Reading a nanobody interface on a YdhG-like protein

The target, a YdhG-like domain-containing protein from Bacteroidota: MKKPADTNIYIASFPDDIRIMLEELRHTIIQAAPHATEIISYGMPAYKQHGVLVYFAAQSKHIGFYPGAKAIEVFANELTPYDTSKGTIRFCIDAPLPLELVTRITQFRVKDDQALFELKKAKKSKK

The starting binder, a nanobody: EVQLVESGGGLVQAGGSLRLSCVASGITSDLDFMAWYRQPPGNERDWVATIVDELPFYADSVKGRFTVSRDNAKNTLYLQMNSLEPEDTATYYCWDAWDLIWGQGTLVTVSS

Computed backbone of the complex, before any changes:
């Protein structure tokens, strides 16, 4: 079953102040991962190269950024100001987004995604 | 090691209801990005519902009939299925997006 949806439609469903924050996050991710494909996955905007790099979504009282468990572990010291869980970073809607940190986390995911792809390719070519 | 075990499947008549459960065990982690999938006989797995943080998402085919929820105290994800139709017949799987783990599935059969 396919649901025709895109990130423009997703973001347009929110109030102006939330839309502005979501567009900031979107543009930051696109610039950090210029070769990623923007898709809707699990009803959320997502960015995919070999696998999905990151997702984001507006929640009831925060904006969720979902780079996965390895990114949370790697950036743990810089994430202490934020509410986090295993693969999740939660940004308050009342504060500016840490766009430089989002850039670095997204760039990490690009490198990690590529590294996993190269490891799989190297294993396949060693016989 | 995280393991997911689904239960609550069975035979039900059209128009009926079932509640599926997915219990997580092993390394305790937040169940903050979980999904339900289903595989109809002879077909591929289809996404059904997701819960991310506090927010559920649903496939169009189940919206308004199914409700996903979570009980963190019991490490359990639920799928409440109402107004069941024969087209809902499938094996239902729980998915943990962060650990990349599937459950073994629970069969739901909806008779006309």
């Amino acid at each position: 079953m396919k649901k025709p949806a895109d990130t423009n439609i997703y973001i347009a469903s929110f109030p102006d102040d939330i839309r502005i924050m979501l567009e900031e996050l979107r543009h930051t991710i696109i610039q950090a991962a210029p070769h990623a494909t923007e898709i809707i996955s699990y009803g959320m905007p997502a960015y995919k190269q070999h696998g999905v790099l990151v997702y984001f979504a507006a929640q009831s009282k925060h904006i969720g950024f979902y780079p996965g468990a390895k990114a949370i572990e790697v950036f743990a010291n810089e994430l202490t100001p934020y509410d986090t869980s295993k693969g999740t970073i939660r940004f308050c809607i009342d504060a500016p987004l840490p766009l430089e940190l989002v850039t670095r986390i997204t760039q990490f995911r690009v490198k990690d995604d590529q590294a996993l792809f190269e490891l799989k390719k190297a294993k396949k070519s060693k016989k | 090691e995280v393991q997911l075990v689904e239960s609550g499947g069975g035979l039900v008549q059209a128009g009926g209801s079932l509640r599926l459960s997915c219990v997580a065990s092993g390394i305790t982690s937040d169940l903050d990005f979980m999904a339900w999938y289903r595989q109809p006989p002879g077909n591929e797995r289809d996404w059904v519902a997701t819960i991310v943080d506090e927010l559920p998402f649903y496939a169009d085919s189940v919206k308004g009939r199914f409700t996903v929820s979570r009980d963190n105290a019991k490490n359990t994800l639920y799928l409440q299925m109402n107004s069941l139709e024969p087209e809902d017949t499938a094996t239902y799987y729980c998915w943990d997006a962060w650990d990349l783990i599937w459950g073994q599935g629970t069969l739901v059969t909806v008779s006309s």

The site on the target combines strand residues, including M44, Y55, H62, Y66, T88 and R90, with loops carrying Y42, G43, Q59, S60 and S85 to G87. Numbering is sequential along each chain and follows no antibody scheme. All structures and outcomes here are computed, and none has been confirmed by experiment. Each variant is compared with the parent, the best design so far.

Say we engineer F33->D/T50->M into the binder. Gain, loss, or no real change in predicted binding?

Prediction: A large loss. In the parent, binder F33 in CDR1 rests against target Y42, M44 and Y55, and binder T50 in CDR2 also meets Y42. The variant cannot be placed reliably on the target. Burying a charge among these hydrophobic side chains is a plausible cause, though the methionine may contribute.

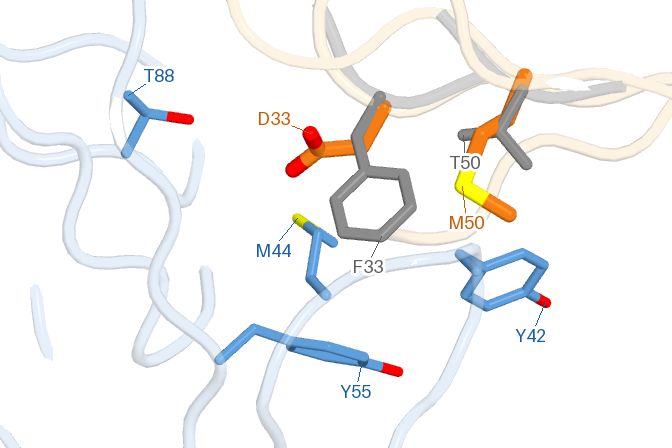
F33->D/T50->M laid onto the parent's pose near target Y42, M44 and Y55, with old side chains gray, new ones orange and target residues blue. Throughout, dashed lines are the polar contacts of just the one model drawn; the discussion ignores those that don't recur across predictions.

Does F33->L/F57->L improve the binder's predicted affinity?

Prediction: No, it drops sharply. Binder L33 keeps the same neighbors, but L57 in CDR2 loses target Y42 and M44, retaining only G43. Binder Y37 also loses its hydrogen bond to target Y42. Leucine may fit this aromatic patch less well than a flat ring does.

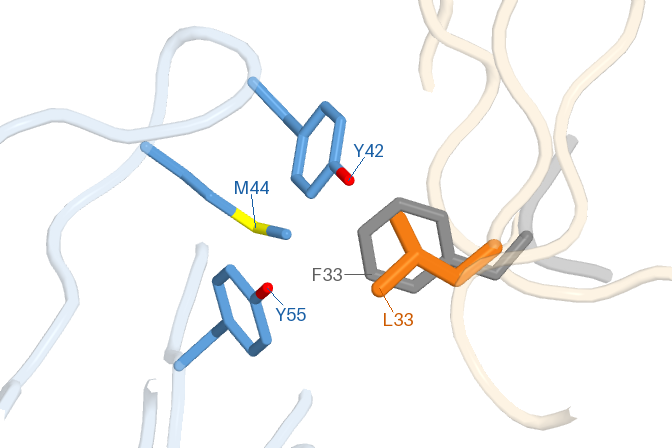
F33->L beside target Y42, M44 and Y55.

Is the S29->A/V52->I variant predicted to strengthen or weaken binding?

Prediction: Neither; it stays about the same. Binder S29 in CDR1 only grazes target K86, so alanine has little to lose. In CDR2, I52 keeps valine's packing against target M44 and Y66 and its backbone hydrogen bond to Q59, suggesting room for the extra carbon.

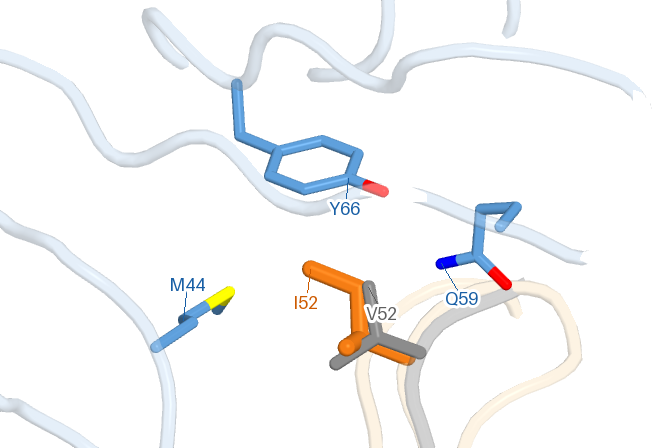
V52->I beside target M44, Q59 and Y66.

Suppose we put D53->H/L55->W into CDR2. Should we expect a gain, a loss, or no real change?

Prediction: A large loss. Binder D53 forms a salt bridge with target R90 and hydrogen bonds with H62 and Y66. Histidine trades these for hydrogen bonds to target T88 and R90. Binder W55 touches more of the target than leucine does but loses the backbone bond to Q59. The broader contact apparently cannot replace the polar network.

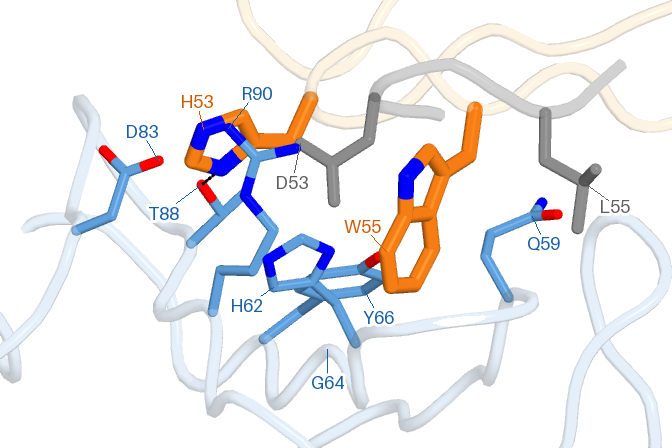
D53->H/L55->W among target Q59, H62, Y66, T88 and R90.

Can you tell whether T28->G/A97->V improves the modelled affinity?

Prediction: Yes, it improves, and this variant becomes the parent. Neither original residue holds a steady contact. Now binder G28 in CDR1 makes a backbone hydrogen bond to target K86, perhaps helped by glycine's flexibility, and binder V97 in CDR3 reaches target Y42. Either could supply the gain.

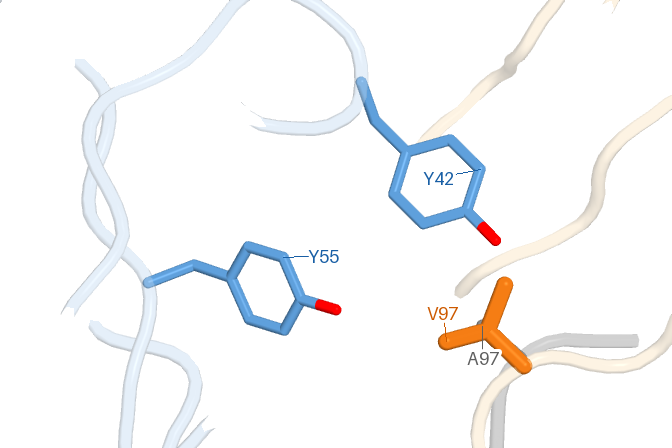
A97->V beside target Y42 and Y55.

Is F33->R/V97->D predicted to strengthen or weaken binding?

Prediction: It weakens it greatly, leaving no dependable pose. Binder F33 and V97 both lie against target Y42 in the parent. Charged replacements would have to shed water to occupy that hydrophobic patch, which is probably costly.

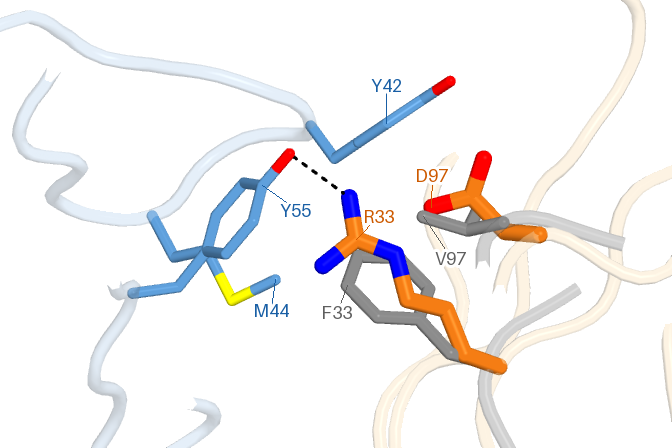
F33->R/V97->D with target Y42, M44 and Y55.

Say we introduce D53->Y/F57->Y. Gain, loss, or no real change in computed binding?

Prediction: No real change. Binder Y53 gives up aspartate's polar bonds and simply leans on target R90. Binder Y57 leaves target Y42 but gains M1, M44 and a hydrogen bond to Y10. These effects may cancel, and they show that D53 is replaceable in at least one setting.

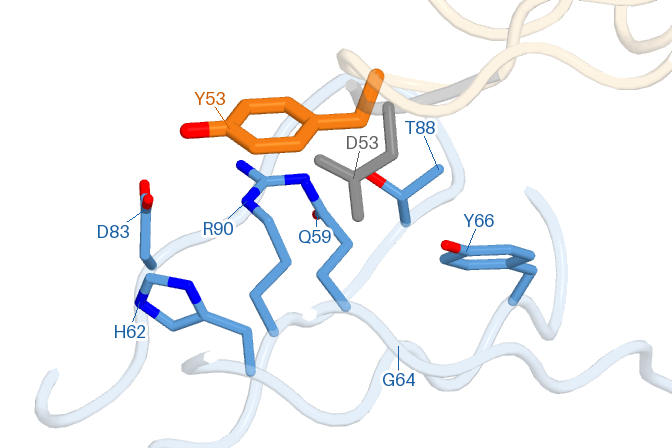
D53->Y among target Q59, H62, Y66 and R90.

Would A35->Q/L55->G improve the predicted affinity?

Prediction: No, it holds steady. Binder Q35 in CDR1 presses on target Y42, which alanine only brushes, while binder F33 and Y37 stop packing against that ring. Binder G55 nearly lets go of target Q59, but neighboring E54 gains contacts with target Q59 and S60, possibly compensating.

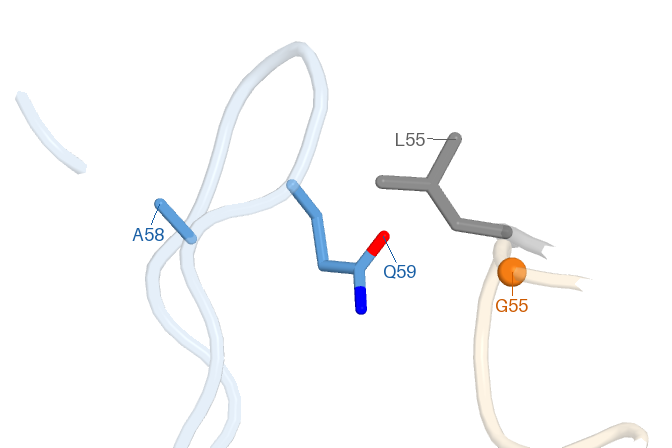
L55->G beside target A58 and Q59.

Is G28->I/V97->P expected to strengthen or weaken binding?

Prediction: Neither; it is about level. Binder I28 loses the backbone bond to target K86, and binder P97 loses target Y42. Both contacts arrived with the earlier gain, yet they disappear at no clear cost. The contacts do not explain this result.

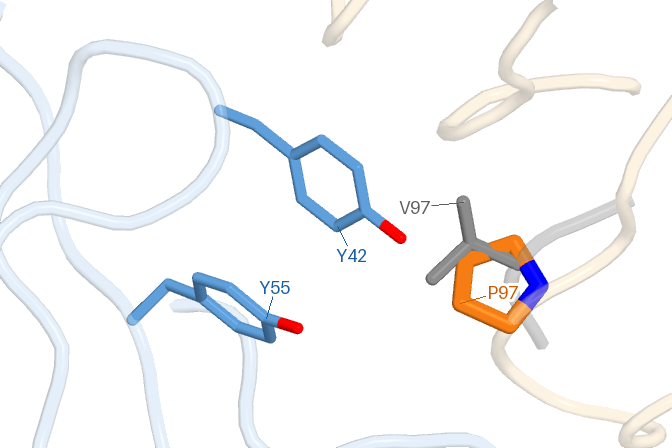
V97->P near target Y42 and Y55.

Suppose we build D32->W/W98->N. Gain, loss, or no real change in predicted binding?

Prediction: A loss. Binder D32 in CDR1 hydrogen bonds to target S85, G87 and T88 and pairs with R90, whereas tryptophan merely rests on S85. Binder W98 in CDR3 spans target Y55, Y66, G68, K86 and G87, of which asparagine reaches only K86. Losing either the polar anchor or the broad ring could matter.

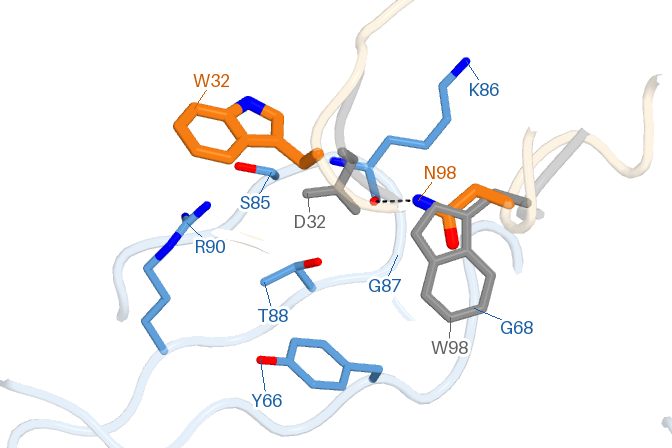
D32->W/W98->N among target Y66, G68, S85 to T88 and R90.

Does S29->E/D99->W raise the computed affinity?

Prediction: No, it drops. Binder D99 in CDR3 forms a salt bridge with target K86, and tryptophan replaces it with packing against A69 and K86. Binder E29 finds no steady partner, and G28 loses its bond to the same lysine. A poorer polar hold on target K86 is a reasonable explanation.

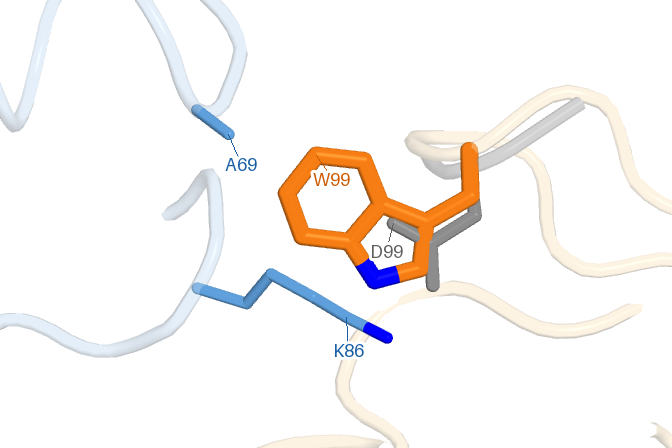
D99->W beside target A69 and K86.

Is the A35->M/D96->A variant predicted to strengthen or weaken binding?

Prediction: It weakens it. Binder D96 in CDR3 makes another salt bridge to target K86, which alanine removes. Binder M35 meets target Y42 as binder F33 and Y37 lose their packing there. A similar shift is tolerated in the Q35 variant, so the lost charge is suspect, though not tested alone.

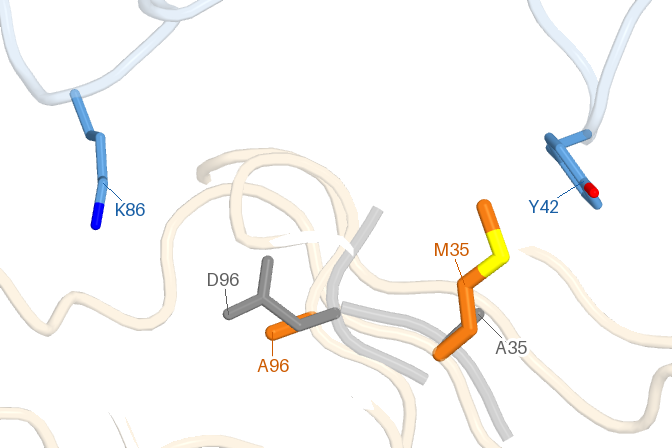
A35->M/D96->A with target Y42 and K86.

Say we make E54->H/D99->Y. Should we expect a gain, a loss, or no real change?

Prediction: A loss. Binder E54 in CDR2 hydrogen bonds to target Q59 and S60, while histidine only skims Q59 and H62. Binder Y99 lies against target K86 without a salt bridge. Again a ring seems a poor exchange for that acid, although position 54 may share the blame.

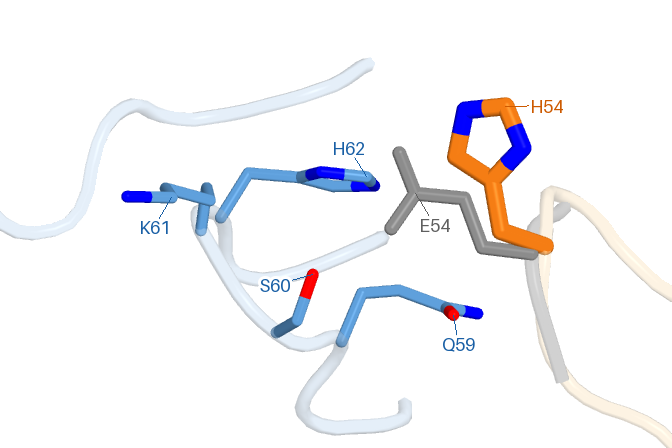
E54->H beside target Q59, S60, K61 and H62.

Can you tell whether D32->E/F57->N improves the predicted affinity?

Prediction: Yes, it improves, and both substitutions pass into the parent. The longer binder E32 keeps aspartate's bonds, adding packing on target S85 and a hydrogen bond to the K86 backbone. Binder N57 exchanges ring packing on target Y42 for a hydrogen bond to its backbone. Both polar groups appear to suit exposed loop backbone.

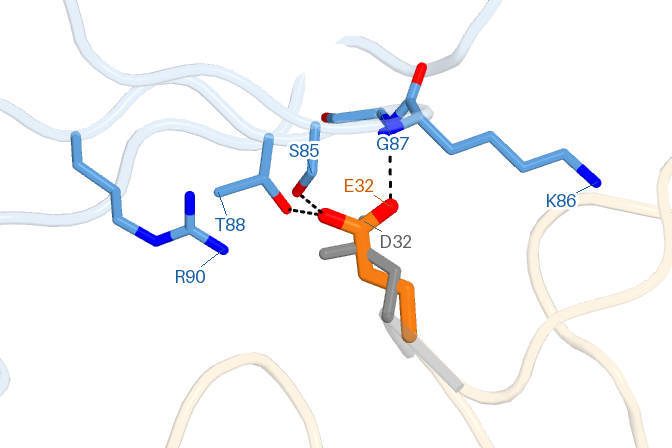
D32->E beside target S85, K86, G87, T88 and R90.

Is G28->E/A35->L expected to strengthen or weaken binding?

Prediction: It weakens it severely. Binder E28 retains the backbone bond to target K86. Binder A35 already sits against target Y42 in this parent, and with leucine there, binder W95 loses its hydrogen bond to that tyrosine and V97 loses its packing. This suggests crowding, though the new charge may also count.

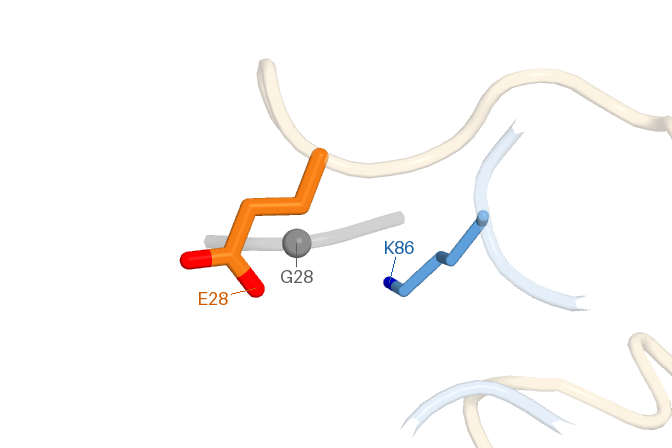
G28->E beside target K86.

Suppose we try E32->D/L55->N. Gain, loss, or no real change in modelled binding?

Prediction: No real change. Binder D32 keeps hydrogen bonds to target S85, G87 and T88 but loses the K86 backbone bond and R90 salt bridge. Binder N55 hardly reaches target Q59, while binder E54 gains contacts there. Either acid seems workable at position 32.

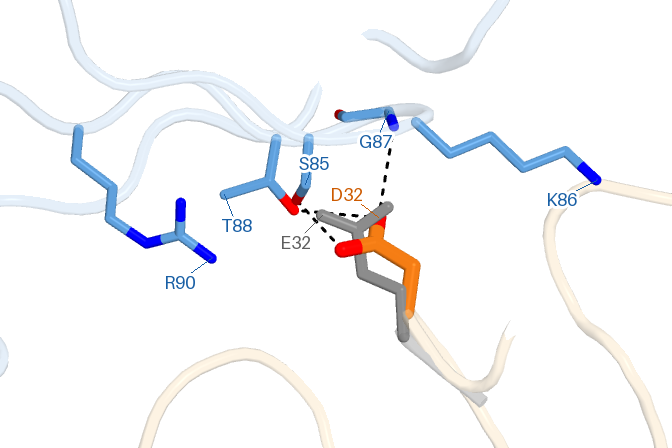
E32->D beside target S85, K86, G87, T88 and R90.

Would G28->L/A35->I improve the computed affinity?

Prediction: No, it falls. Binder L28 loses the bond to target K86. Binder I35 touches target Y42, and binder W95 and V97 again lose their contacts with it. The repetition suggests that a bulky, branched side chain at position 35 disturbs the fit around the tyrosine.

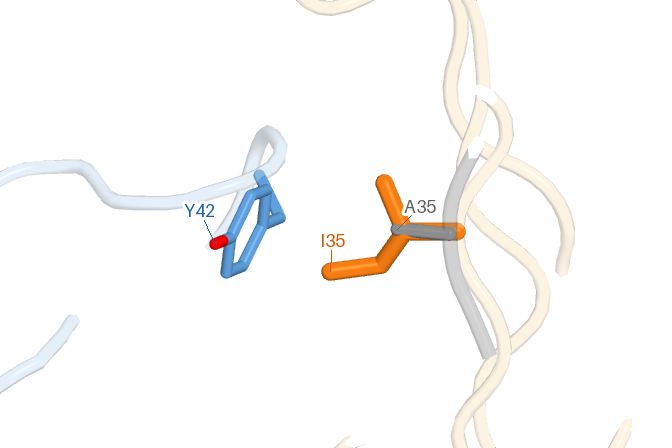
A35->I beside target Y42.

Is D30->S/V52->P predicted to strengthen or weaken binding?

Prediction: It strengthens it, and this variant becomes the parent. Direct contact actually shrinks: binder S30 in CDR1 eases off target K86, and binder P52 keeps target M44 but loses Y66. Binder E32 trades its salt bridge for a bond to the target T88 backbone, and binder E54 gains one to the target S60 backbone. Proline may hold CDR2 in a useful shape, but its effect cannot be separated from serine's.

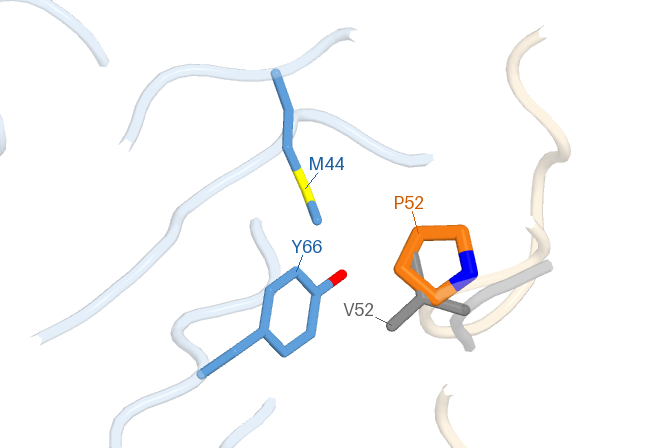
V52->P near target M44 and Y66.

Say we engineer L55->I/Y58->R into CDR2. Gain, loss, or no real change in predicted binding?

Prediction: A loss. Binder I55 preserves leucine's contacts with target Q59, and binder R58 loses only tyrosine's faint touch on target M1, K2 and K3. The contacts explain little, though arginine might be repelled by those lysines.

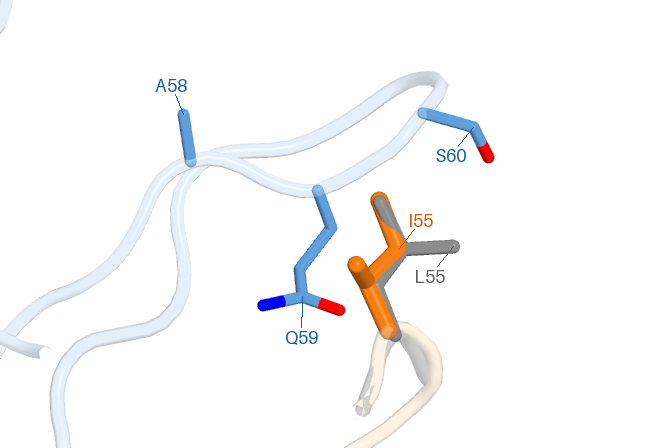
L55->I beside target A58, Q59 and S60.

The best design overall carries T28->G/D30->S/D32->E/V52->P/F57->N/A97->V. It is predicted to bind far better than the starting nanobody, with a confidently modelled interface.

Its sequence: EVQLVESGGGLVQAGGSLRLSCVASGIGSSLEFMAWYRQPPGNERDWVATIPDELPNYADSVKGRFTVSRDNAKNTLYLQMNSLEPEDTATYYCWDVWDLIWGQGTLVTVSS

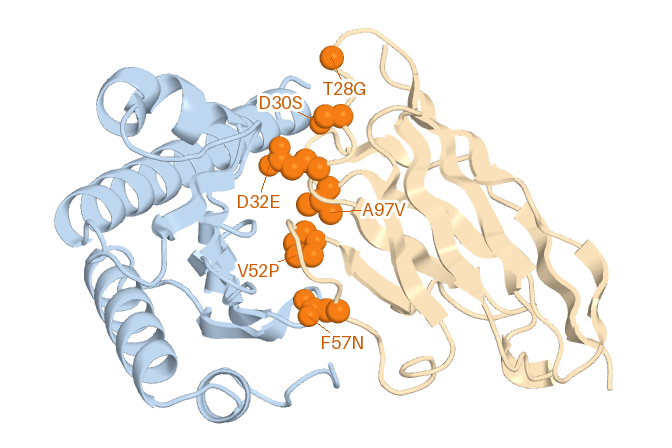
The final complex, with the target pale blue, the binder pale orange and side chains that differ from the start as orange spheres.

The predictions favor a snug, largely hydrophobic enclosure for target Y42, built from binder F33, A35, Y37, W47, T50, W95 and V97, with N57 bonding to its backbone. They favor a ring at position 33 and a small residue at 35, although glutamine is tolerated there in one pairing. Around target S85 to T88, they favor an acid at binder position 32, the broad ring of W98, and acids at 96 and 99 for target K86. In CDR2, the preferred design sets P52 against target M44, D53 toward target H62, Y66 and R90, and E54 on the loop bearing target Q59 and S60.

Binder positions 28, 55 and 97 accept some quite different residues without predicted cost. The changes to avoid are charges in the Y42 enclosure, larger hydrophobic residues at 35, and rings in place of the acids at 32 and 99. Because every substitution comes paired with another, each of these preferences remains an inference.